The target is cytidylate kinase (canis group), possibly a single domain of it: MTKHCNNFVITIDGPSASGKGSLAKKLANFLDFQYLDTGKIYRIIAAIFGISAQNNLKIDSNLEEKILSLLLEDSNTISYNNEDIGKVASILARHKHIRLALLPIQRKLIYLAKPGIILDGRDTSSVVFPDADFKIFITAQTSIRAQRRFKEMLHQKKQMYKKIHQQIIERDIRDTYREFSPLLQVKDALYINASYMTKEQVFLYIKEKIKTYL

The starting design is a 91-residue minibinder: MEIEEIDDGRRLVVRKGEREIVLAAGPDYVNIRLTKDQGELRREAIIDLEDALYAIDVLAEVLGPDYAEAIEEMRKFAKRALKRAKEAEKQ

Computed backbone of the complex, before any changes:
Amino acid sequence: MTKHCNNFVITIDGPSASGKGSLAKKLANFLDFQYLDTGKIYRIIAAIFGISAQNNLKIDSNLEEKILSLLLEDSNTISYNNEDIGKVASILARHKHIRLALLPIQRKLIYLAKPGIILDGRDTSSVVFPDADFKIFITAQTSIRAQRRFKEMLHQKKQMYKKIHQQIIERDIRDTYREFSPLLQVKDALYINASYMTKEQVFLYIKEKIKTYL
Amino acid sequence: MEIEEIDDGRRLVVRKGEREIVLAAGPDYVNIRLTKDQGELRREAIIDLEDALYAIDVLAEVLGPDYAEAIEEMRKFAKRALKRAKEAEKQ
């Protein structure tokens, strides 16, 4: 229950390229709240253990303290040796036993945050912290999200727009209809379809909606 | 398994056990939604209408062969929605 701690917890869930990360950071800055990318914990596990974590992950108090310290750092300087940490992290995040083992650590950070915290993820309102004070689900039509990701990739490597769009569709279907921690909107989440909204319009809308909770 | 078209052909509802999948056609998209009893948990993907058949093919892989009849009805639904949208553009 969030009222056991005197902080305010906001969850923002949504599919990839929905704009939830930039929204979460902008909102955290506006409210002077902490920000937690819930995916970061999987990158930390991937960096410490690599892919072998998928077979057996045991977290004692020393490891928990290390993970918490790394989560609180403003910058991540963890580098790859022979594997893409991001790729390994995405594989690890699919395993129920890994997600369950990491929940207490995420919740401990949430309880300690002051004056509040914004959780950015896919299952933050349904699994990580169902008692959050304000819940947001943000989505957009796959073409809008593909256009955003395509523009981001113009400065890195060439990919055809169609391939990016198909990857987004595939990810949406698989994330939405998987058995464990599916991407879903909980009943009490504020629903936002950002297909025809600018990032500024989304932010202003949320600012008005959350005004009465603060 | 129950398969029902409602809302003047704008929605296709597939029910199997406790699972309900609803396809809802808008002007340029298809919303594919999985709901539970009373709609308390909502799962959705908002797919561009011209890509709906591709998305249904991926869904067929995820749902498996028990849904083969439903997948064919979903394909028919998407084709009709796309045809309606193209006709509306000409007016």

The site has two main parts. A target helix presents I169, I173 and Y177 to the binder's first helix, with the charged E170 and R174 alongside. Nearby, the binder's fifth strand makes backbone hydrogen bonds to target Q185 and T142. Every effect described here, like every structure, comes from computer prediction rather than measurement. Changes always refer to binder residues.

What happens when the starting design takes L34Q/R42M?

Result: Predicted affinity falls. Binder L34, on the fourth strand, originally rests against target Y177, while R42, on the fifth, pairs its backbone with target Q185. The new design cannot be placed reliably. A polar glutamine may suit the aromatic ring less well than leucine, but either change could be responsible.

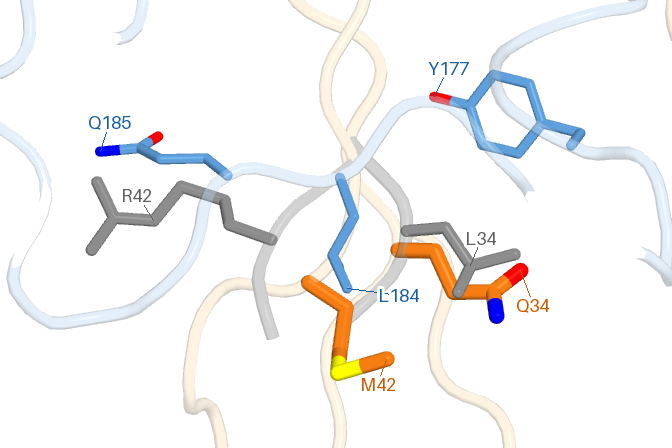
R42M and L34Q near target Y177, L184 and Q185, with old side chains gray, new ones orange and target residues blue. Throughout, dashed lines are the polar contacts of just the one model drawn; the text goes by what most predictions agree on, which may be fewer bonds.

How does D48N/Y54F fare?

Result: It underperforms badly in silico. In the starting design, strand residue D48 hydrogen-bonds to target Q141, T142 and S143, and helix residue Y54 to target E170. The new contacts are uncertain, but removing the charge of one and the hydroxyl of the other plausibly undermines these bonds.

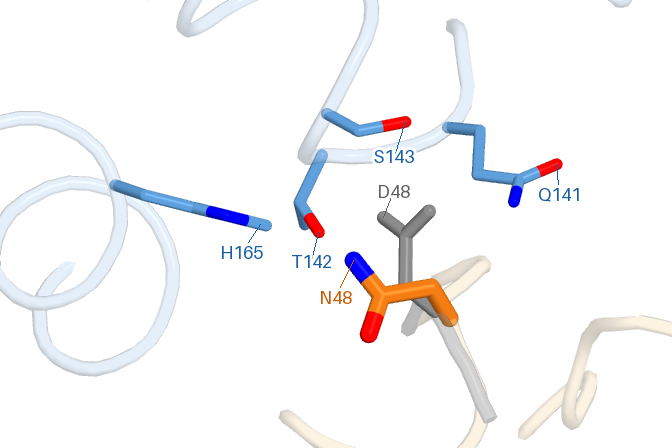
D48N laid onto the earlier pose, with target Q141, T142, S143 and H165.

What does R42E/D51L do?

Result: The pair is predicted to be deleterious. It reverses a charge beside target Q185 and makes binder loop position 51, which touches target I169, hydrophobic. With no dependable model of the complex, the contacts cannot tell us which matters.

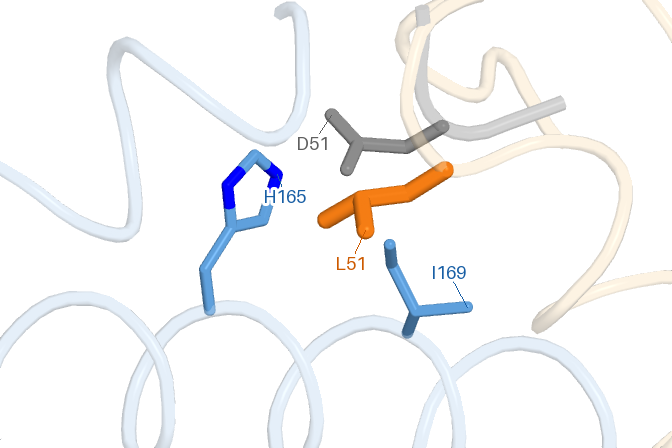
D51L beside target H165 and I169.

What about two valines in the first helix, Y54V/A55V?

Result: Predicted affinity falls steeply. Binder Y54 normally spans target Q166, I169 and E170, while A55 only grazes target I169 and I173. No clear binding arrangement emerges. Valine probably lacks the reach to replace tyrosine, and its branching near the backbone is generally unfavorable in helices.

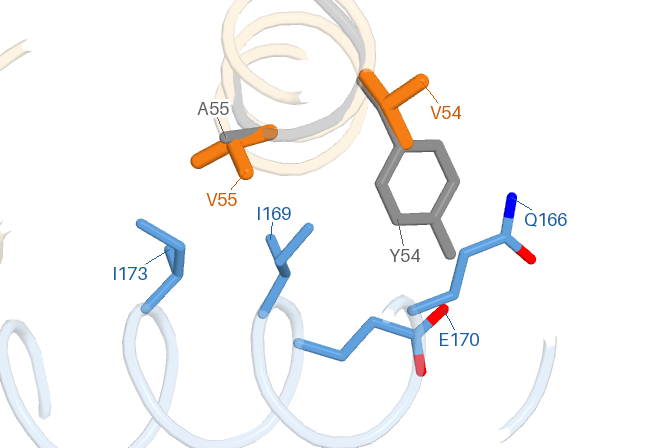
Y54V and A55V laid onto the earlier pose, with target Q166, I169, E170 and I173.

Does Y29F/L41I make a difference?

Result: It is predicted to be neutral, so the starting sequence remains the working design. Either ring at position 29, on the fourth strand, just brushes target Q141. On the fifth strand, leucine's packing against target L184 gives way to a glancing contact with target Q185.

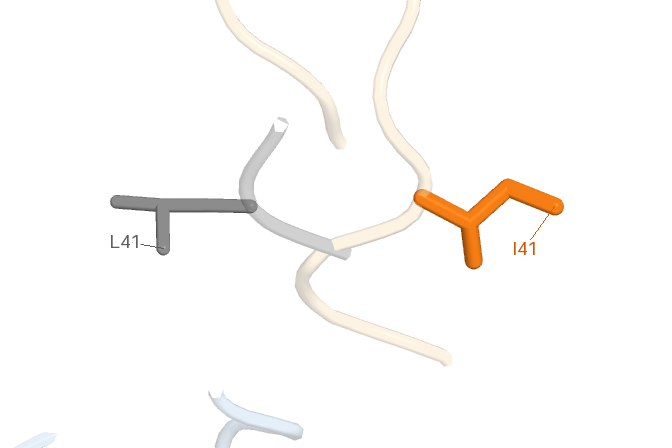
L41I with the old binder laid onto the new pose and no target residue near enough to draw.

What comes of E44S/E61I?

Result: The design underperforms the working design in silico. Before the changes, binder E44, on the fifth strand, lies against target Y191 and hydrogen-bonds to it, while E61, in the first helix, forms a salt bridge with target R174. The new arrangement is too uncertain to read. Serine may be too short to reach the tyrosine, and isoleucine cannot form a salt bridge, so either change could contribute.

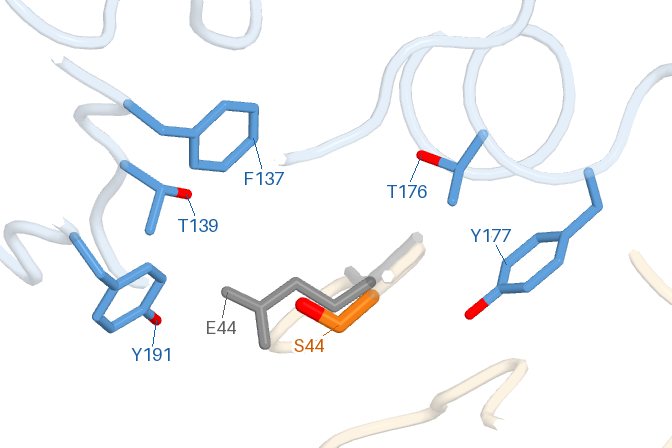
E44S among target F137, T139, T176, Y177 and Y191.

What would you expect from E18D/Y29A?

Result: Predicted affinity rises, and this becomes the working design. Binder A29 sits against target Q141, perhaps because removing the ring allows a closer approach. Loop position 18 has no consistent target contact before or after, but neighboring R19 gains a salt bridge to target E179, and binder V58 now meets target R174. Neither change can be credited alone.

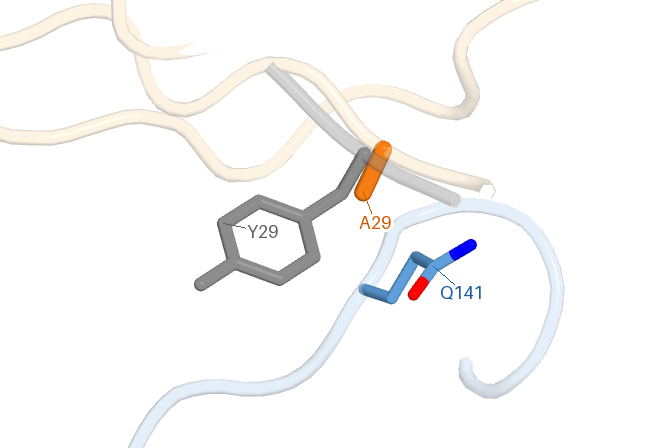
Y29A beside target Q141.

On this background, how does R42T/D51V perform?

Result: It underperforms the working design in silico. Binder V51 keeps the contact with target I169 and adds H165, but T42 loses the backbone pairing with target Q185. The new salt bridge also disappears, as do binder I32's contacts with target Y177. These losses seem to outweigh the added packing.

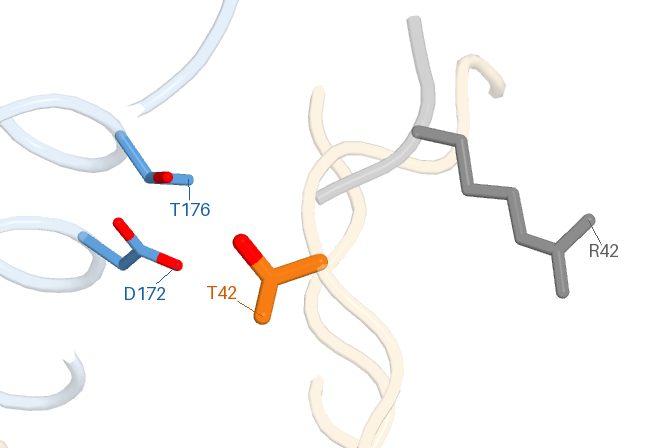
R42T with the old binder laid onto the new pose, showing target D172 and T176.

And if the pair is A29Y/R42T?

Result: This is predicted to destabilize the complex. The restored tyrosine again hardly reaches target Q141, and binder D28 loses a hydrogen bond to target Y196. T42 retains the backbone bond to target Q185, though without arginine's packing. Either position could contribute.

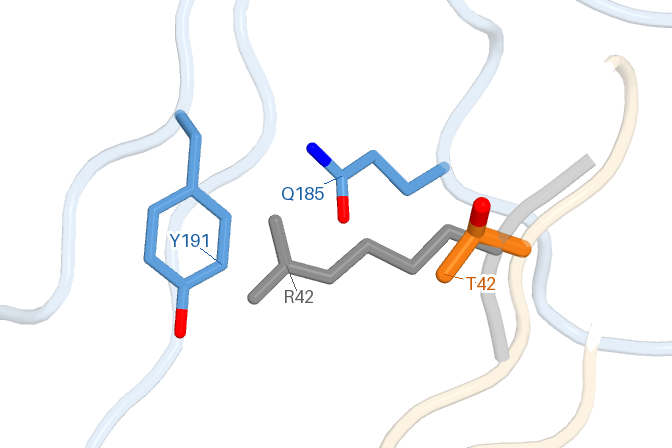
R42T near target Q185 and Y191.

Where does I46E/D51V lead?

Result: It is predicted to be severely damaging. In the working design, strand residue I46 lies against target Q141 and pairs its backbone with target T142. The changed binder has no trustworthy placement, so we can only infer that a charge may fit poorly there.

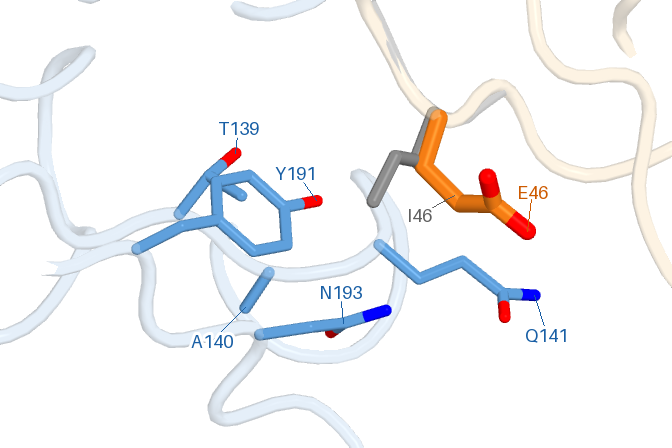
I46E laid onto the earlier pose, with target T139, A140, Q141, Y191 and N193.

What is the effect of A45V/D51V?

Result: The pair is predicted to be beneficial, and both changes join the working design. Strand residue A45 scarcely reaches the target helix, whereas V45 packs against its D172 and T176. Binder V51 covers target H165 and I169, and binder V62 gains target I173, although some packing is lost, including binder I47 against target I169. Valine suits strands and may fill a gap at 45, but that change is never tested alone.

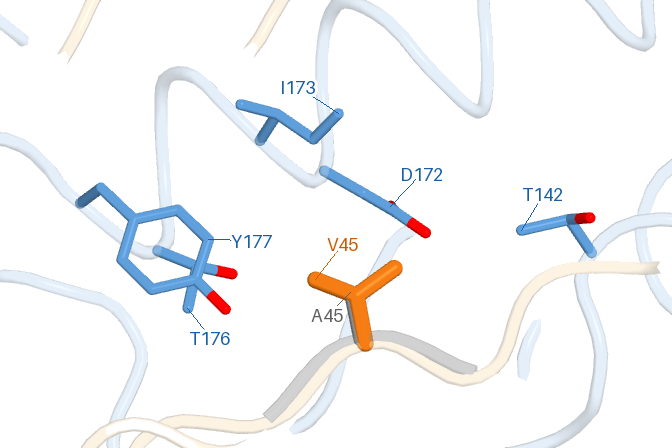
A45V among target T142, D172, I173, T176 and Y177.

How does the complex respond to R43N/Y54K?

Result: Predicted affinity falls sharply. On the binder strand, R43's hydrogen bonds to the backbone of target T176 and R178 are replaced by N43's bonds to target T176 and L183, with packing around them. Binder K54, however, keeps none of tyrosine's contacts with target Q166, I169 and E170. Losing the ring is the likelier cause, though it is not isolated.

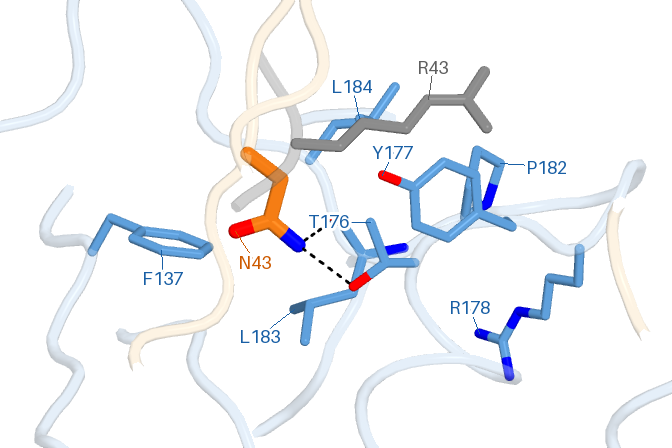
R43N among target F137, T176, R178, P182, L183 and L184.

What follows from I47D/L59Q?

Result: The design underperforms by a wide margin in silico, with no well-defined way of docking. Beforehand, strand residue I47 only skims target T142, but helix residue L59 nestles against target I173 and Y177. Both replacements are polar, and glutamine probably matches that hydrophobic patch poorly.

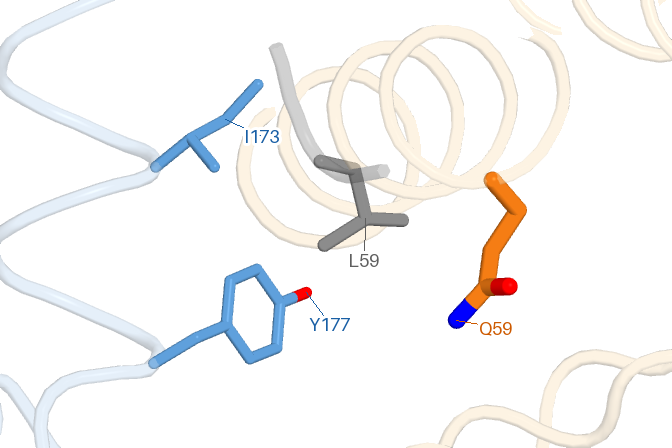
L59Q laid onto the earlier pose, with target I173 and Y177.

How does I46T/L59E compare with the working design?

Result: It is predicted to be strongly deleterious, and its contacts cannot be trusted. Threonine shrinks the binder side chain that starts out against target Q141, while glutamate brings a charge toward target I173 and Y177. Burying a charge is costly, which again suggests that position 59 should stay nonpolar.

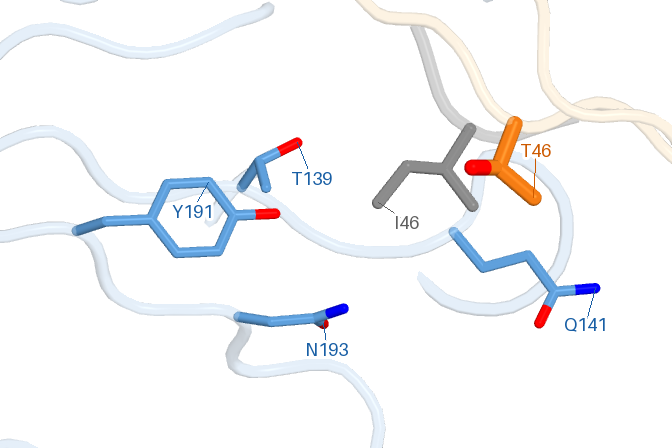
I46T near target T139, Q141, Y191 and N193.

What happens with R42T/I47Y?

Result: Predicted affinity rises greatly, and both changes are kept. Binder Y47 reaches target I169, which I47 no longer does in the working design, and T42 preserves the backbone bond to target Q185. The binder shifts: its R19 and I21 engage target Y177 and its L34 meets target T176, while its D28, I32 and R43 give up hydrogen bonds. Since R42T also appears in designs that underperform, the tyrosine is the more plausible driver, but the backgrounds differ and neither change is tested alone.

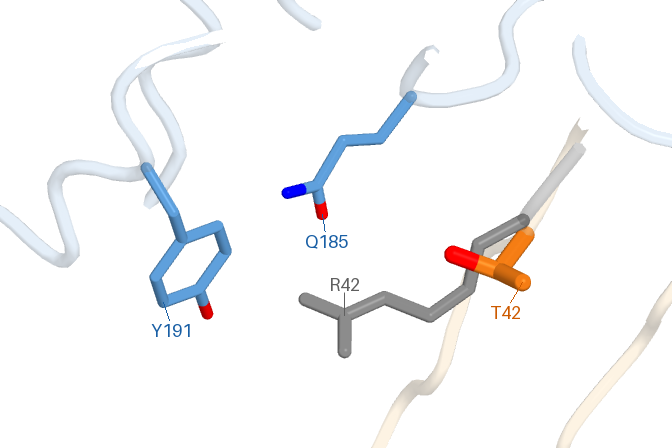
R42T beside target Q185 and Y191.

This design, carrying E18D/Y29A/R42T/A45V/I47Y/D51V, is the best overall. It far outperforms the start in silico, and its interface is predicted with confidence.

Its sequence is: MEIEEIDDGRRLVVRKGDREIVLAAGPDAVNIRLTKDQGELTREVIYDLEVALYAIDVLAEVLGPDYAEAIEEMRKFAKRALKRAKEAEKQ

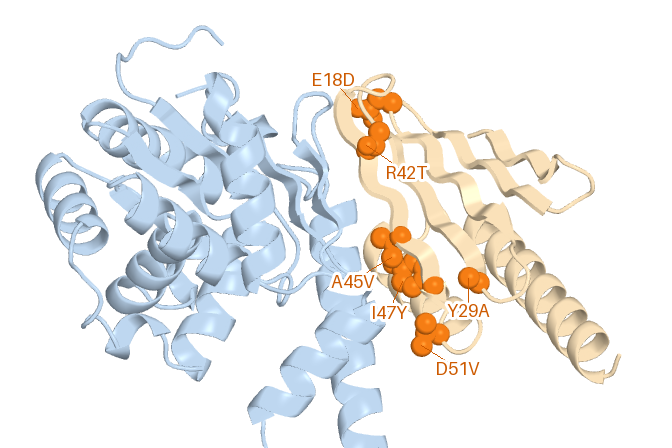
The whole final complex, with the target pale blue, the binder pale orange and side chains that differ from the start as orange spheres.

So what does this target want? The predictions favor hydrophobic and aromatic cover for its helix. Binder Y47, V51 and Y54 gather around target I169, binder V58, L59 and V62 cover target I173, and binder I21, L34, L59 and L63 meet target Y177. Polar partners border this patch: binder Y54 hydrogen-bonds to target E170, while binder R19, R43 and E61 form salt bridges with target E179, D172 and R174, respectively.

They also favor a strand that pairs its backbone with the target loop, through binder E40 to target K187 and binder T42 to target Q185. A small side chain at 29 and valine at 45 accompany predicted gains, though neither is a main contact in the final pose.

The changes to avoid, all judged from paired substitutions, are replacing binder Y54, removing the charges at 44 and 61, and putting polar or charged residues at 34, 46 or 59. Binder D48 also deserves caution, although it, E44 and I46 are prominent only in earlier poses. Positions 42 and 51 show why context matters: the same change can accompany a predicted gain or a loss, depending on what changes with it.